Student: What is the starting design, and how does it sit on its target, a bacterial CheW-like domain-containing protein? Here are the sequences.

Target: MNRSAQLLVFTLDEQRYALSLDLVERVVRAVAVTPLPDAPEIVLGIINVQGRIVPVINMRNCFRLQDKKLRPSDQFIILATARRTFALAVDAVLGVVKCPSGGVVSTGDILPRMERVEGVMILADGMILISDIEKILSLGDETALNDRLKEFGDLNAEVGDELPEQVNEQ

Starting minibinder: MSEEIKQLIELAEKMQEHQEIMMDILQELKKEAKKNNDEEGEEIVKIVFAMQKELRKIFFKFLEQLVRLLLKLKKKNQ

Modelled complex:
């Protein structure tokens, strides 16, 4: 049985990465991120997406790239996984590519293991690194993030102050 | 798979690990230089970061060609 996968392609420092389009809720331009005190290092903070508080992941940290300040030209990829909704901060989203069945080279065979990469797609114009979304947040990071989000919610409820919506229905 | 090919894959994996460690160390040195108001140190770290970014591009190109070679060799042995 042949399967086709659609992948959303994005960049970090001009290197192409991809992830399954099935997980993508939407892509938006970067908005101001509210810091979340004592959150895991890979969490930039939070944003409000249609009334939901969504953590923003620093993809540069995930791939051990040089840290830099978020720019208005950066983009957020909002993902809905079985575990949670979160956003990925990336340099740019390039579009969607179709990966034919058997077009992915998995890590651990003839591809060196790379942290948070599950495989690569070799195209005529170069290599695209396929991100392992399930490994972006460790169990420890998930737990710490949940605790910080509860603390944020409790403090806002007590003072009657809520984060204004930052991402609207397109 | 030949022993030389296994060694090549293993060396490529170590190269990737060393690049990741280098980036972590440079990030810590950047934080330290900024904390100490060390302007010369900040400039040196900035230059080394830029050089590392270019080396990473070359490494990914090397990795792409290595994977193409190994896929070709794997097909030949089928």

Tutor: It binds through two helices in the model. The first, including positions 9 to 31, runs along the target's Ile110 to Met114 loop and its Arg64 to Gln66 loop. The second, including positions 48 to 74, reaches the target's Asp13 and Glu14 and lays nonpolar side chains against Val105, Ile122 and Met127. All structures and changes in binding here are computed, not measured.

Student: What happens with E13K and R56L in the binder?

Tutor: The prediction stays level, so the starting sequence remains the working design. Glu13 touches the target's Pro112 and Arg113, whereas lysine keeps only Pro112, perhaps because like charges repel. Leu56 only grazes the target's Leu65, which arginine packs against.

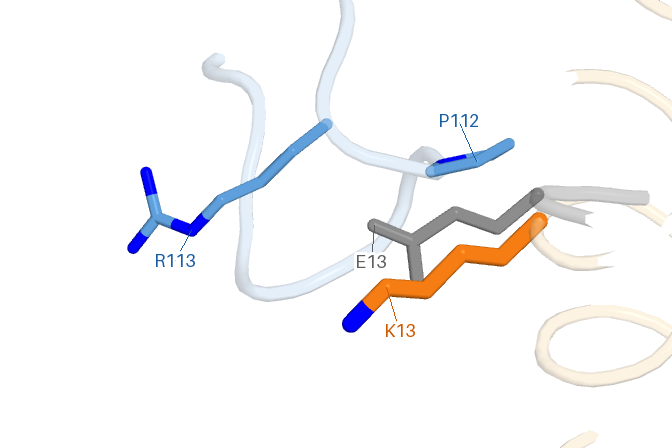
E13K beside the target's Pro112 and Arg113, with the old side chain gray, the new one orange and target residues blue. Dashes in these pictures mark polar contacts in a single prediction; the description keeps to bonds found in a majority of the models.

Student: And A12E, F49Y and R68H?

Tutor: That variant comes out far behind in the prediction, with no reliable placement on the target. In the working design, Ala12 skims the target's Pro112, Phe49 rests on Gln66, and Arg68 packs against Ile122 while hydrogen bonding to the Leu123 backbone. Histidine may be too short for that job, but the cause isn't isolated.

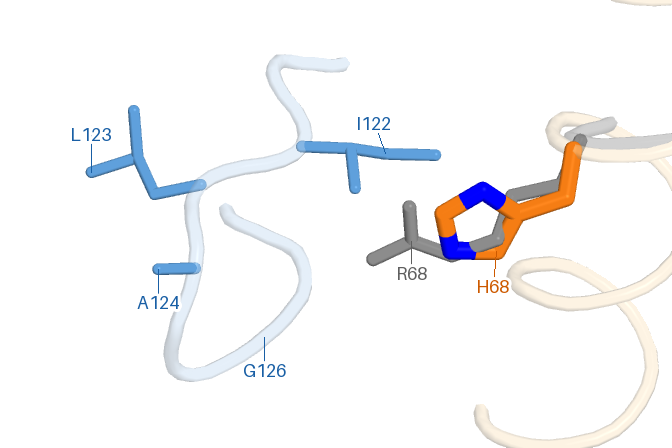
R68H with the target's Ile122, Leu123, Ala124 and Gly126.

Student: How about K30R with L70M?

Tutor: Predicted binding hardly moves. Either basic side chain at position 30 only brushes the target's Gln66 and Asp67, and Met70 takes over leucine's contact with the target's Ile110. Both mutations preserve the chemistry, which probably explains the tie.

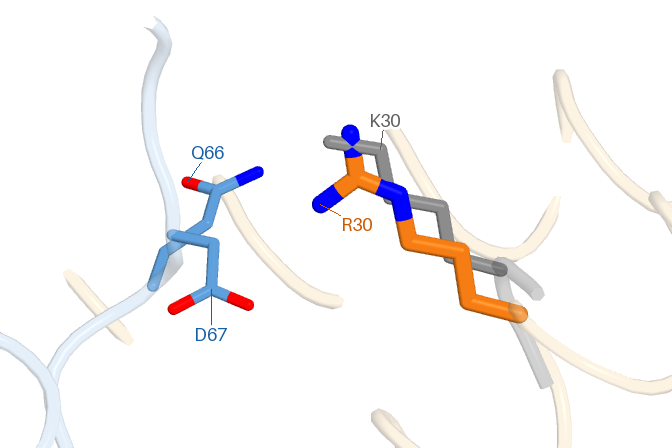
K30R near the target's Gln66 and Asp67.

Student: What do I9M and K57M do?

Tutor: They make no real difference to the prediction. Met9 keeps isoleucine's contact with the target's Ile110 and adds Leu111. Uncharged Met57 gives up a salt bridge to the target's Glu14, but the binder's Lys53 picks one up there, possibly compensating.

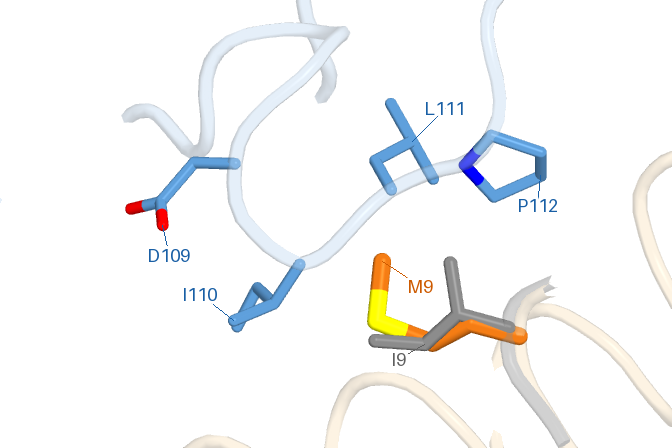
I9M alongside the target's Asp109 to Pro112.

Student: Suppose we combine A12V, D24G and F60G?

Tutor: The variant falls behind, and its predicted position is too uncertain to read contacts from. Val12 adds bulk near the target's Pro112. Glycine can supply neither Asp24's salt bridge to the target's Arg64 nor Phe60's packing against Gln15, Met127 and Leu129. It might also loosen both helices.

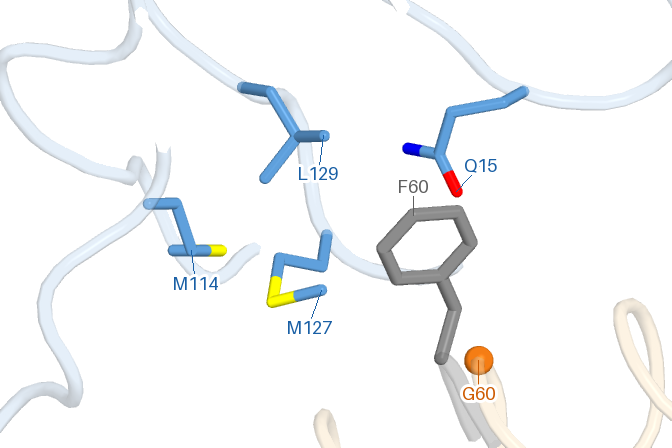
F60G with the target's Gln15, Met114, Met127 and Leu129.

Student: What about F49Y paired with L71M?

Tutor: This pair comes out behind in the prediction. Tyr49 stays on the target's Gln66 and adds a hydrogen bond to its backbone. Met71 keeps the target's Val105 but trades Ile110 for Ile122, while the binder's Met23 loses the target's Leu65. An added hydrogen bond evidently doesn't guarantee a gain.

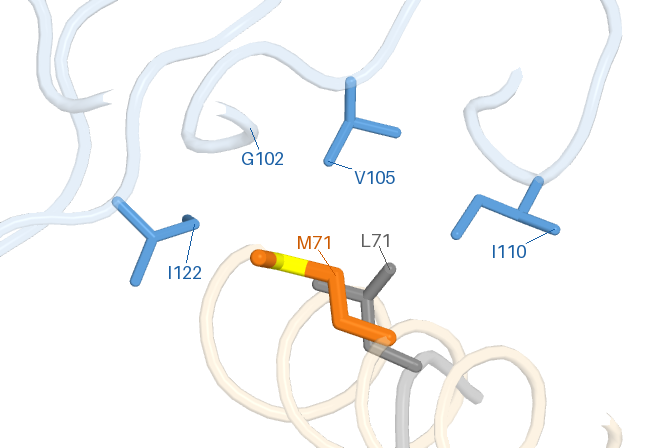
L71M among the target's Gly102, Val105, Ile110 and Ile122.

Student: And K53F with F60L?

Tutor: It is a draw in the prediction. Phe53 loses lysine's salt bridge to the target's Asp13 but packs against Asp13 and Leu65. The smaller Leu60 keeps the target's Gln15 and lets go of Met127 and Leu129. Neither the bridge nor the ring at 60 seems indispensable.

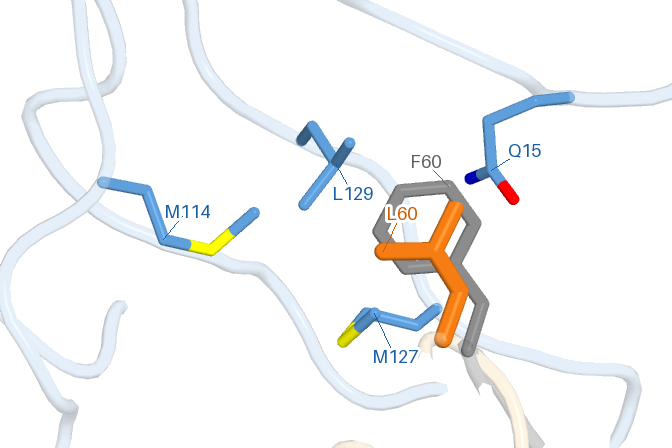
F60L facing the target's Gln15, Met127 and Leu129.

Student: How do E13D and E20N fare?

Tutor: They come out ahead in the prediction, and both enter the working design. The binder's shorter Asp13 touches the target's Leu111 to Arg113, forming a salt bridge with Arg113 and a hydrogen bond to its backbone. The binder's Glu17 now pairs with that arginine too. Asn20 gives up a salt bridge to the target's Arg64 but removes a negative charge near its Glu115. A closer fit or less repulsion could explain the gain.

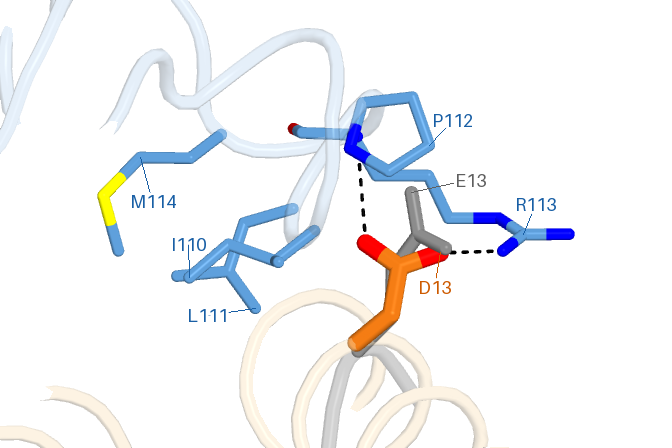
E13D against the target's Ile110 to Met114.

Student: What follows from Q27K and V67F?

Tutor: The prediction puts this variant far ahead, so both are carried forward. Val67 touches the target's Val105, Val120 and Ile122; phenylalanine keeps these and extends to Ile110 and Leu111, plausibly filling a hydrophobic patch that valine only partly covers. Gln27 hardly reaches the target, whereas Lys27 hydrogen bonds to its Leu65 backbone. The binder's Asn20 also gains a bond to the target's Arg113 backbone, though the binder's Asp13 loses its salt bridge. The two mutations' shares can't be separated.

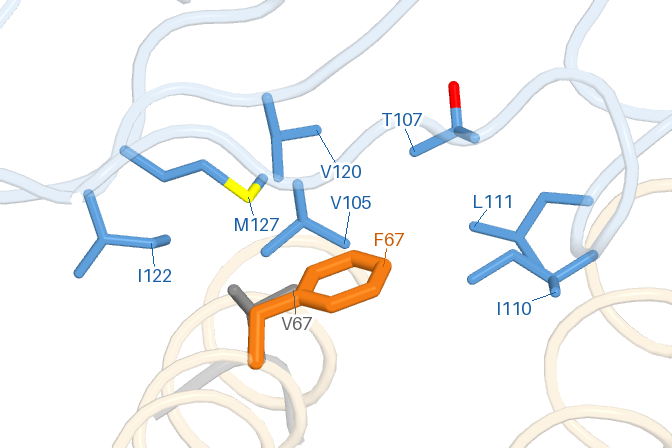
V67F among the target's Val105, Ile110, Leu111, Val120 and Ile122.

Student: What if we make Q16R, K31R and F49Y?

Tutor: That lands far behind in the prediction. Arg16 keeps glutamine's packing on the target's Arg113 and Met114 and bonds to the Arg113 backbone, but the binder's Asp13, Glu17 and Asn20 each lose a contact with Arg113. A bulky positive newcomer may disturb that arrangement. Arg31 has no lasting target contact, and Tyr49 stays on the target's Gln66.

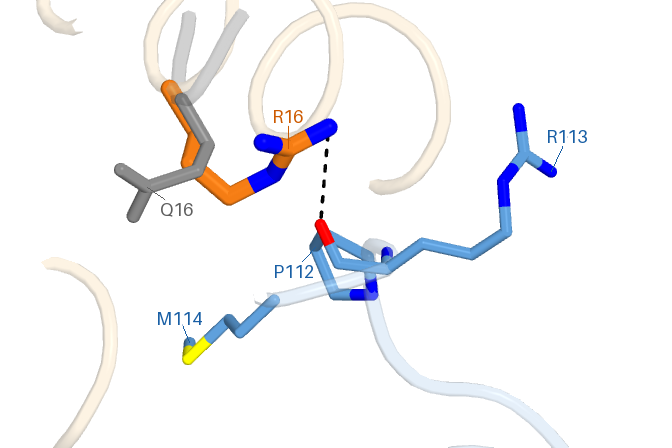
Q16R beside the target's Pro112, Arg113 and Met114.

Student: And Q19F with K53Y?

Tutor: The prediction is essentially unchanged. Position 19 makes no steady contact before or after. Tyr53 replaces lysine's salt bridges to the target's Asp13 and Glu14 with hydrogen bonds to the Asp13 backbone and Glu14, apparently an even exchange.

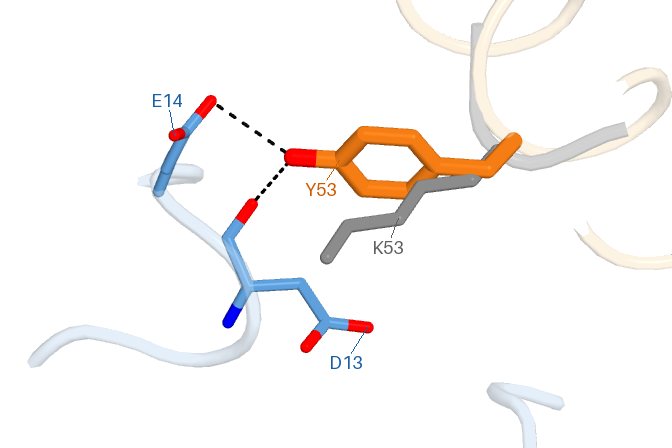
K53Y with the target's Asp13 and Glu14.

Student: What about K53Y with F49Y instead?

Tutor: This also finishes level. Tyr53 again hydrogen bonds to the target's Glu14, and Tyr49 rests on Gln66 as phenylalanine does. So tyrosine at 49 can be tolerated, and we can't simply blame it for the earlier predicted losses.

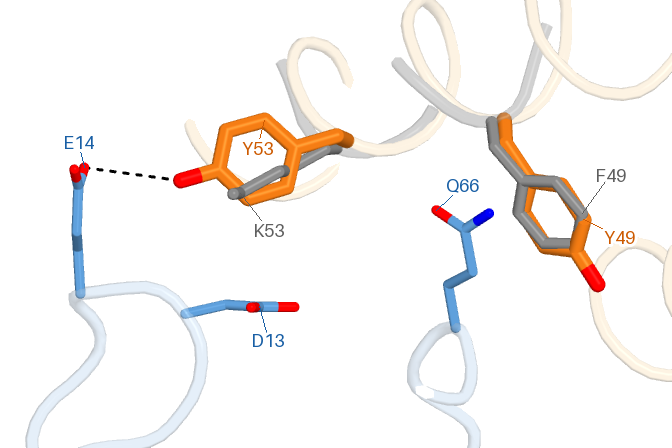
K53Y and F49Y with the target's Asp13, Glu14 and Gln66.

Student: How does F49H with E64V do?

Tutor: It comes out behind in the prediction. His49 adds a hydrogen bond to the target's Gln66, and Val64 touches the target's Gly126 and Met127 just as glutamate does. The binder's Lys27 loses its backbone bond, but that also happens in the preceding tie, so the contacts leave this result unexplained.

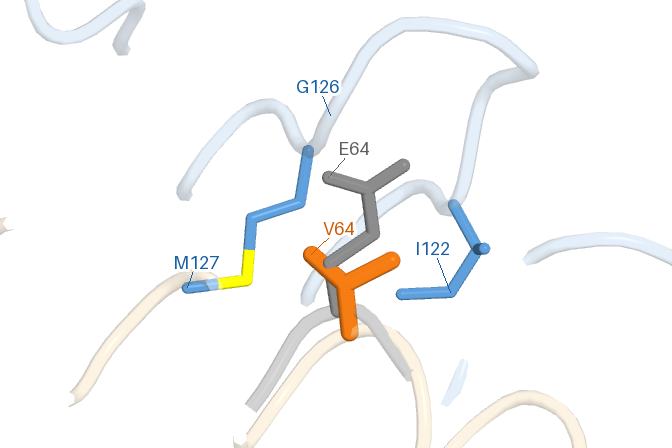
E64V near the target's Ile122, Gly126 and Met127.

Student: What comes of F60N and K74I?

Tutor: Neither gain nor loss is predicted. Asn60 hydrogen bonds to the target's Gln15 and keeps Met127 while giving up Leu129, so a polar contact seems able to stand in for the ring's packing. Position 74 has no persistent target contact with either side chain.

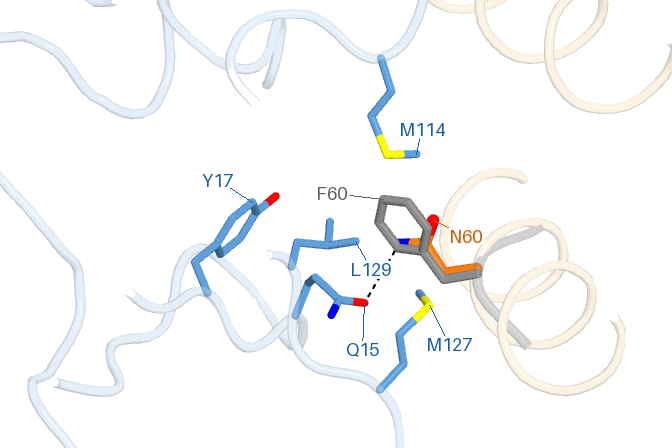
F60N with the target's Gln15, Met127 and Leu129.

Student: And F60N together with V48G and L70I?

Tutor: This combination comes out ahead in the prediction, and all three join the working design. Asn60 behaves as before, while the binder's Phe59 and Leu63 gain packing on the target's Met114. Position 48 stays off the target, and Ile70, like leucine, only skims the target's Val105. Since F60N ties in other company, its partners may subtly reseat the second helix, but their own contacts don't show how.

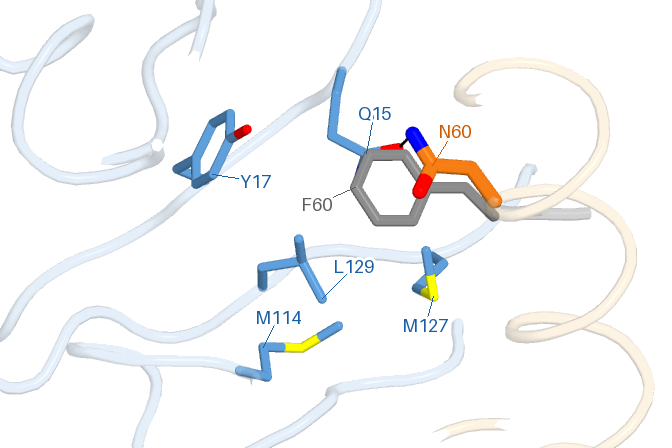
F60N near the target's Gln15, Tyr17, Met114 and Met127.

Student: What happens with D13K and E17V?

Tutor: The variant drops far behind in the prediction. Lys13 loses aspartate's contact with the target's Leu111 and its bond to the Arg113 backbone. Val17 loses glutamate's salt bridge to Arg113, and the binder's Asn20 loses its backbone bond there. Lysine at 13 is tolerated in the starting design, so the damage probably reflects dismantling the newer network around Arg113.

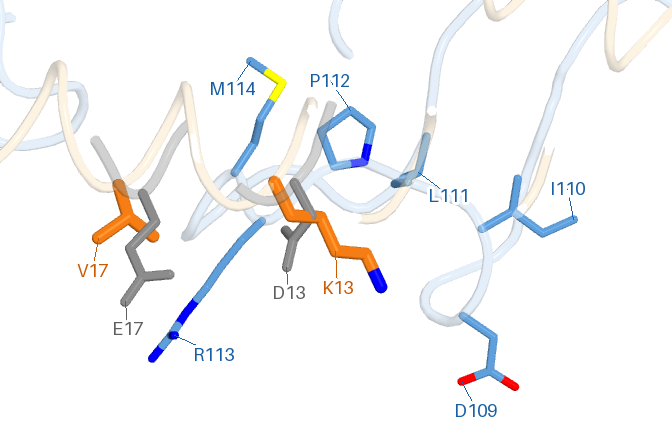
D13K and E17V opposite the target's Asp109 to Met114.

Student: And N20E with N60L?

Tutor: These come out far behind in the prediction. Glu20 swaps a hydrogen bond to the target's Arg113 backbone for a salt bridge to its side chain, and the binder's Asp13 loses its backbone bond and its packing on the target's Leu111 and Pro112. Leu60 touches the target's Gln15 and Met127 but cannot hydrogen bond through its side chain. Leucine at 60 features in an earlier tie, which makes Glu20 the likelier cause, though that is an inference.

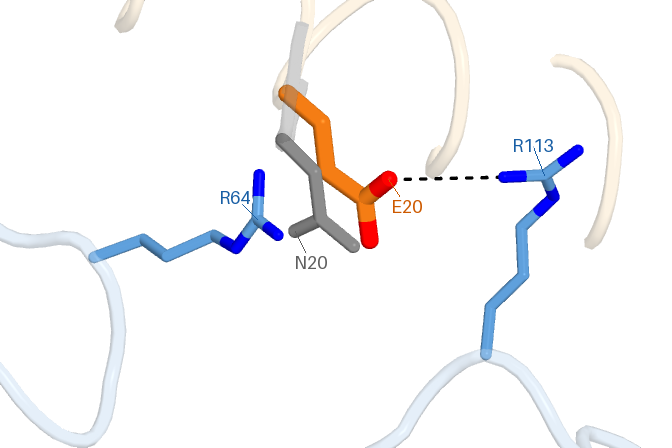
N20E with the target's Arg64 and Arg113.

Student: Which design is best overall?

Tutor: The working design carrying E13D, E20N, Q27K, V48G, F60N, V67F and L70I. It comes out far ahead of the start in predicted binding, with a confidently modelled interface.

Its sequence: MSEEIKQLIELADKMQEHQNIMMDILKELKKEAKKNNDEEGEEIVKIGFAMQKELRKIFNKFLEQLFRLILKLKKKNQ

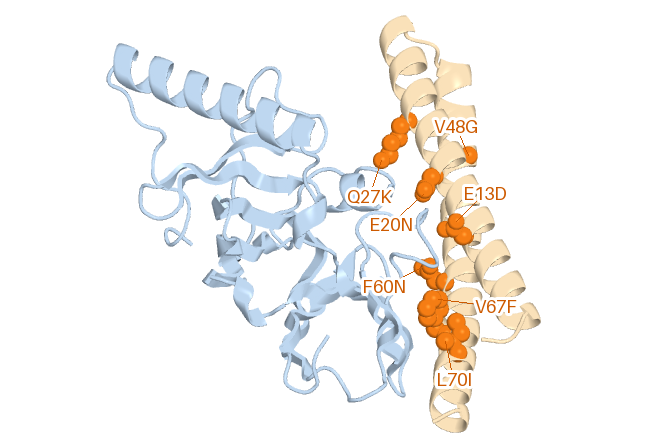
The final complex, with the target pale blue, the binder pale orange and side chains that differ from the start as orange spheres.

Student: So what does this target want from a binder?

Tutor: The predictions favor a large hydrophobic side chain at binder position 67, with phenylalanine covering the target's Val105, Ile110, Leu111, Val120 and Ile122. Nearby, the binder's Phe59, Leu63 and Leu71 add nonpolar packing, and Arg68 reaches the target's backbone.

On the first helix, they favor a short acid at 13, glutamine at 16, an acid at 17 and neutral asparagine at 20, all gathered around the target's Arg113. The binder's Asp24 and Lys27 hold the target's Arg64 and Leu65. Positions 53 and 60 accept varied chemistry, and changing 49 shows no benefit.

The predictions argue against crowding Arg113 with positive charge, removing its acidic partners or restoring glutamate at 20. An extra salt bridge or hydrogen bond is no assurance of a predicted gain. Because every variant combines mutations, these preferences are firmer for the combinations than for any single residue.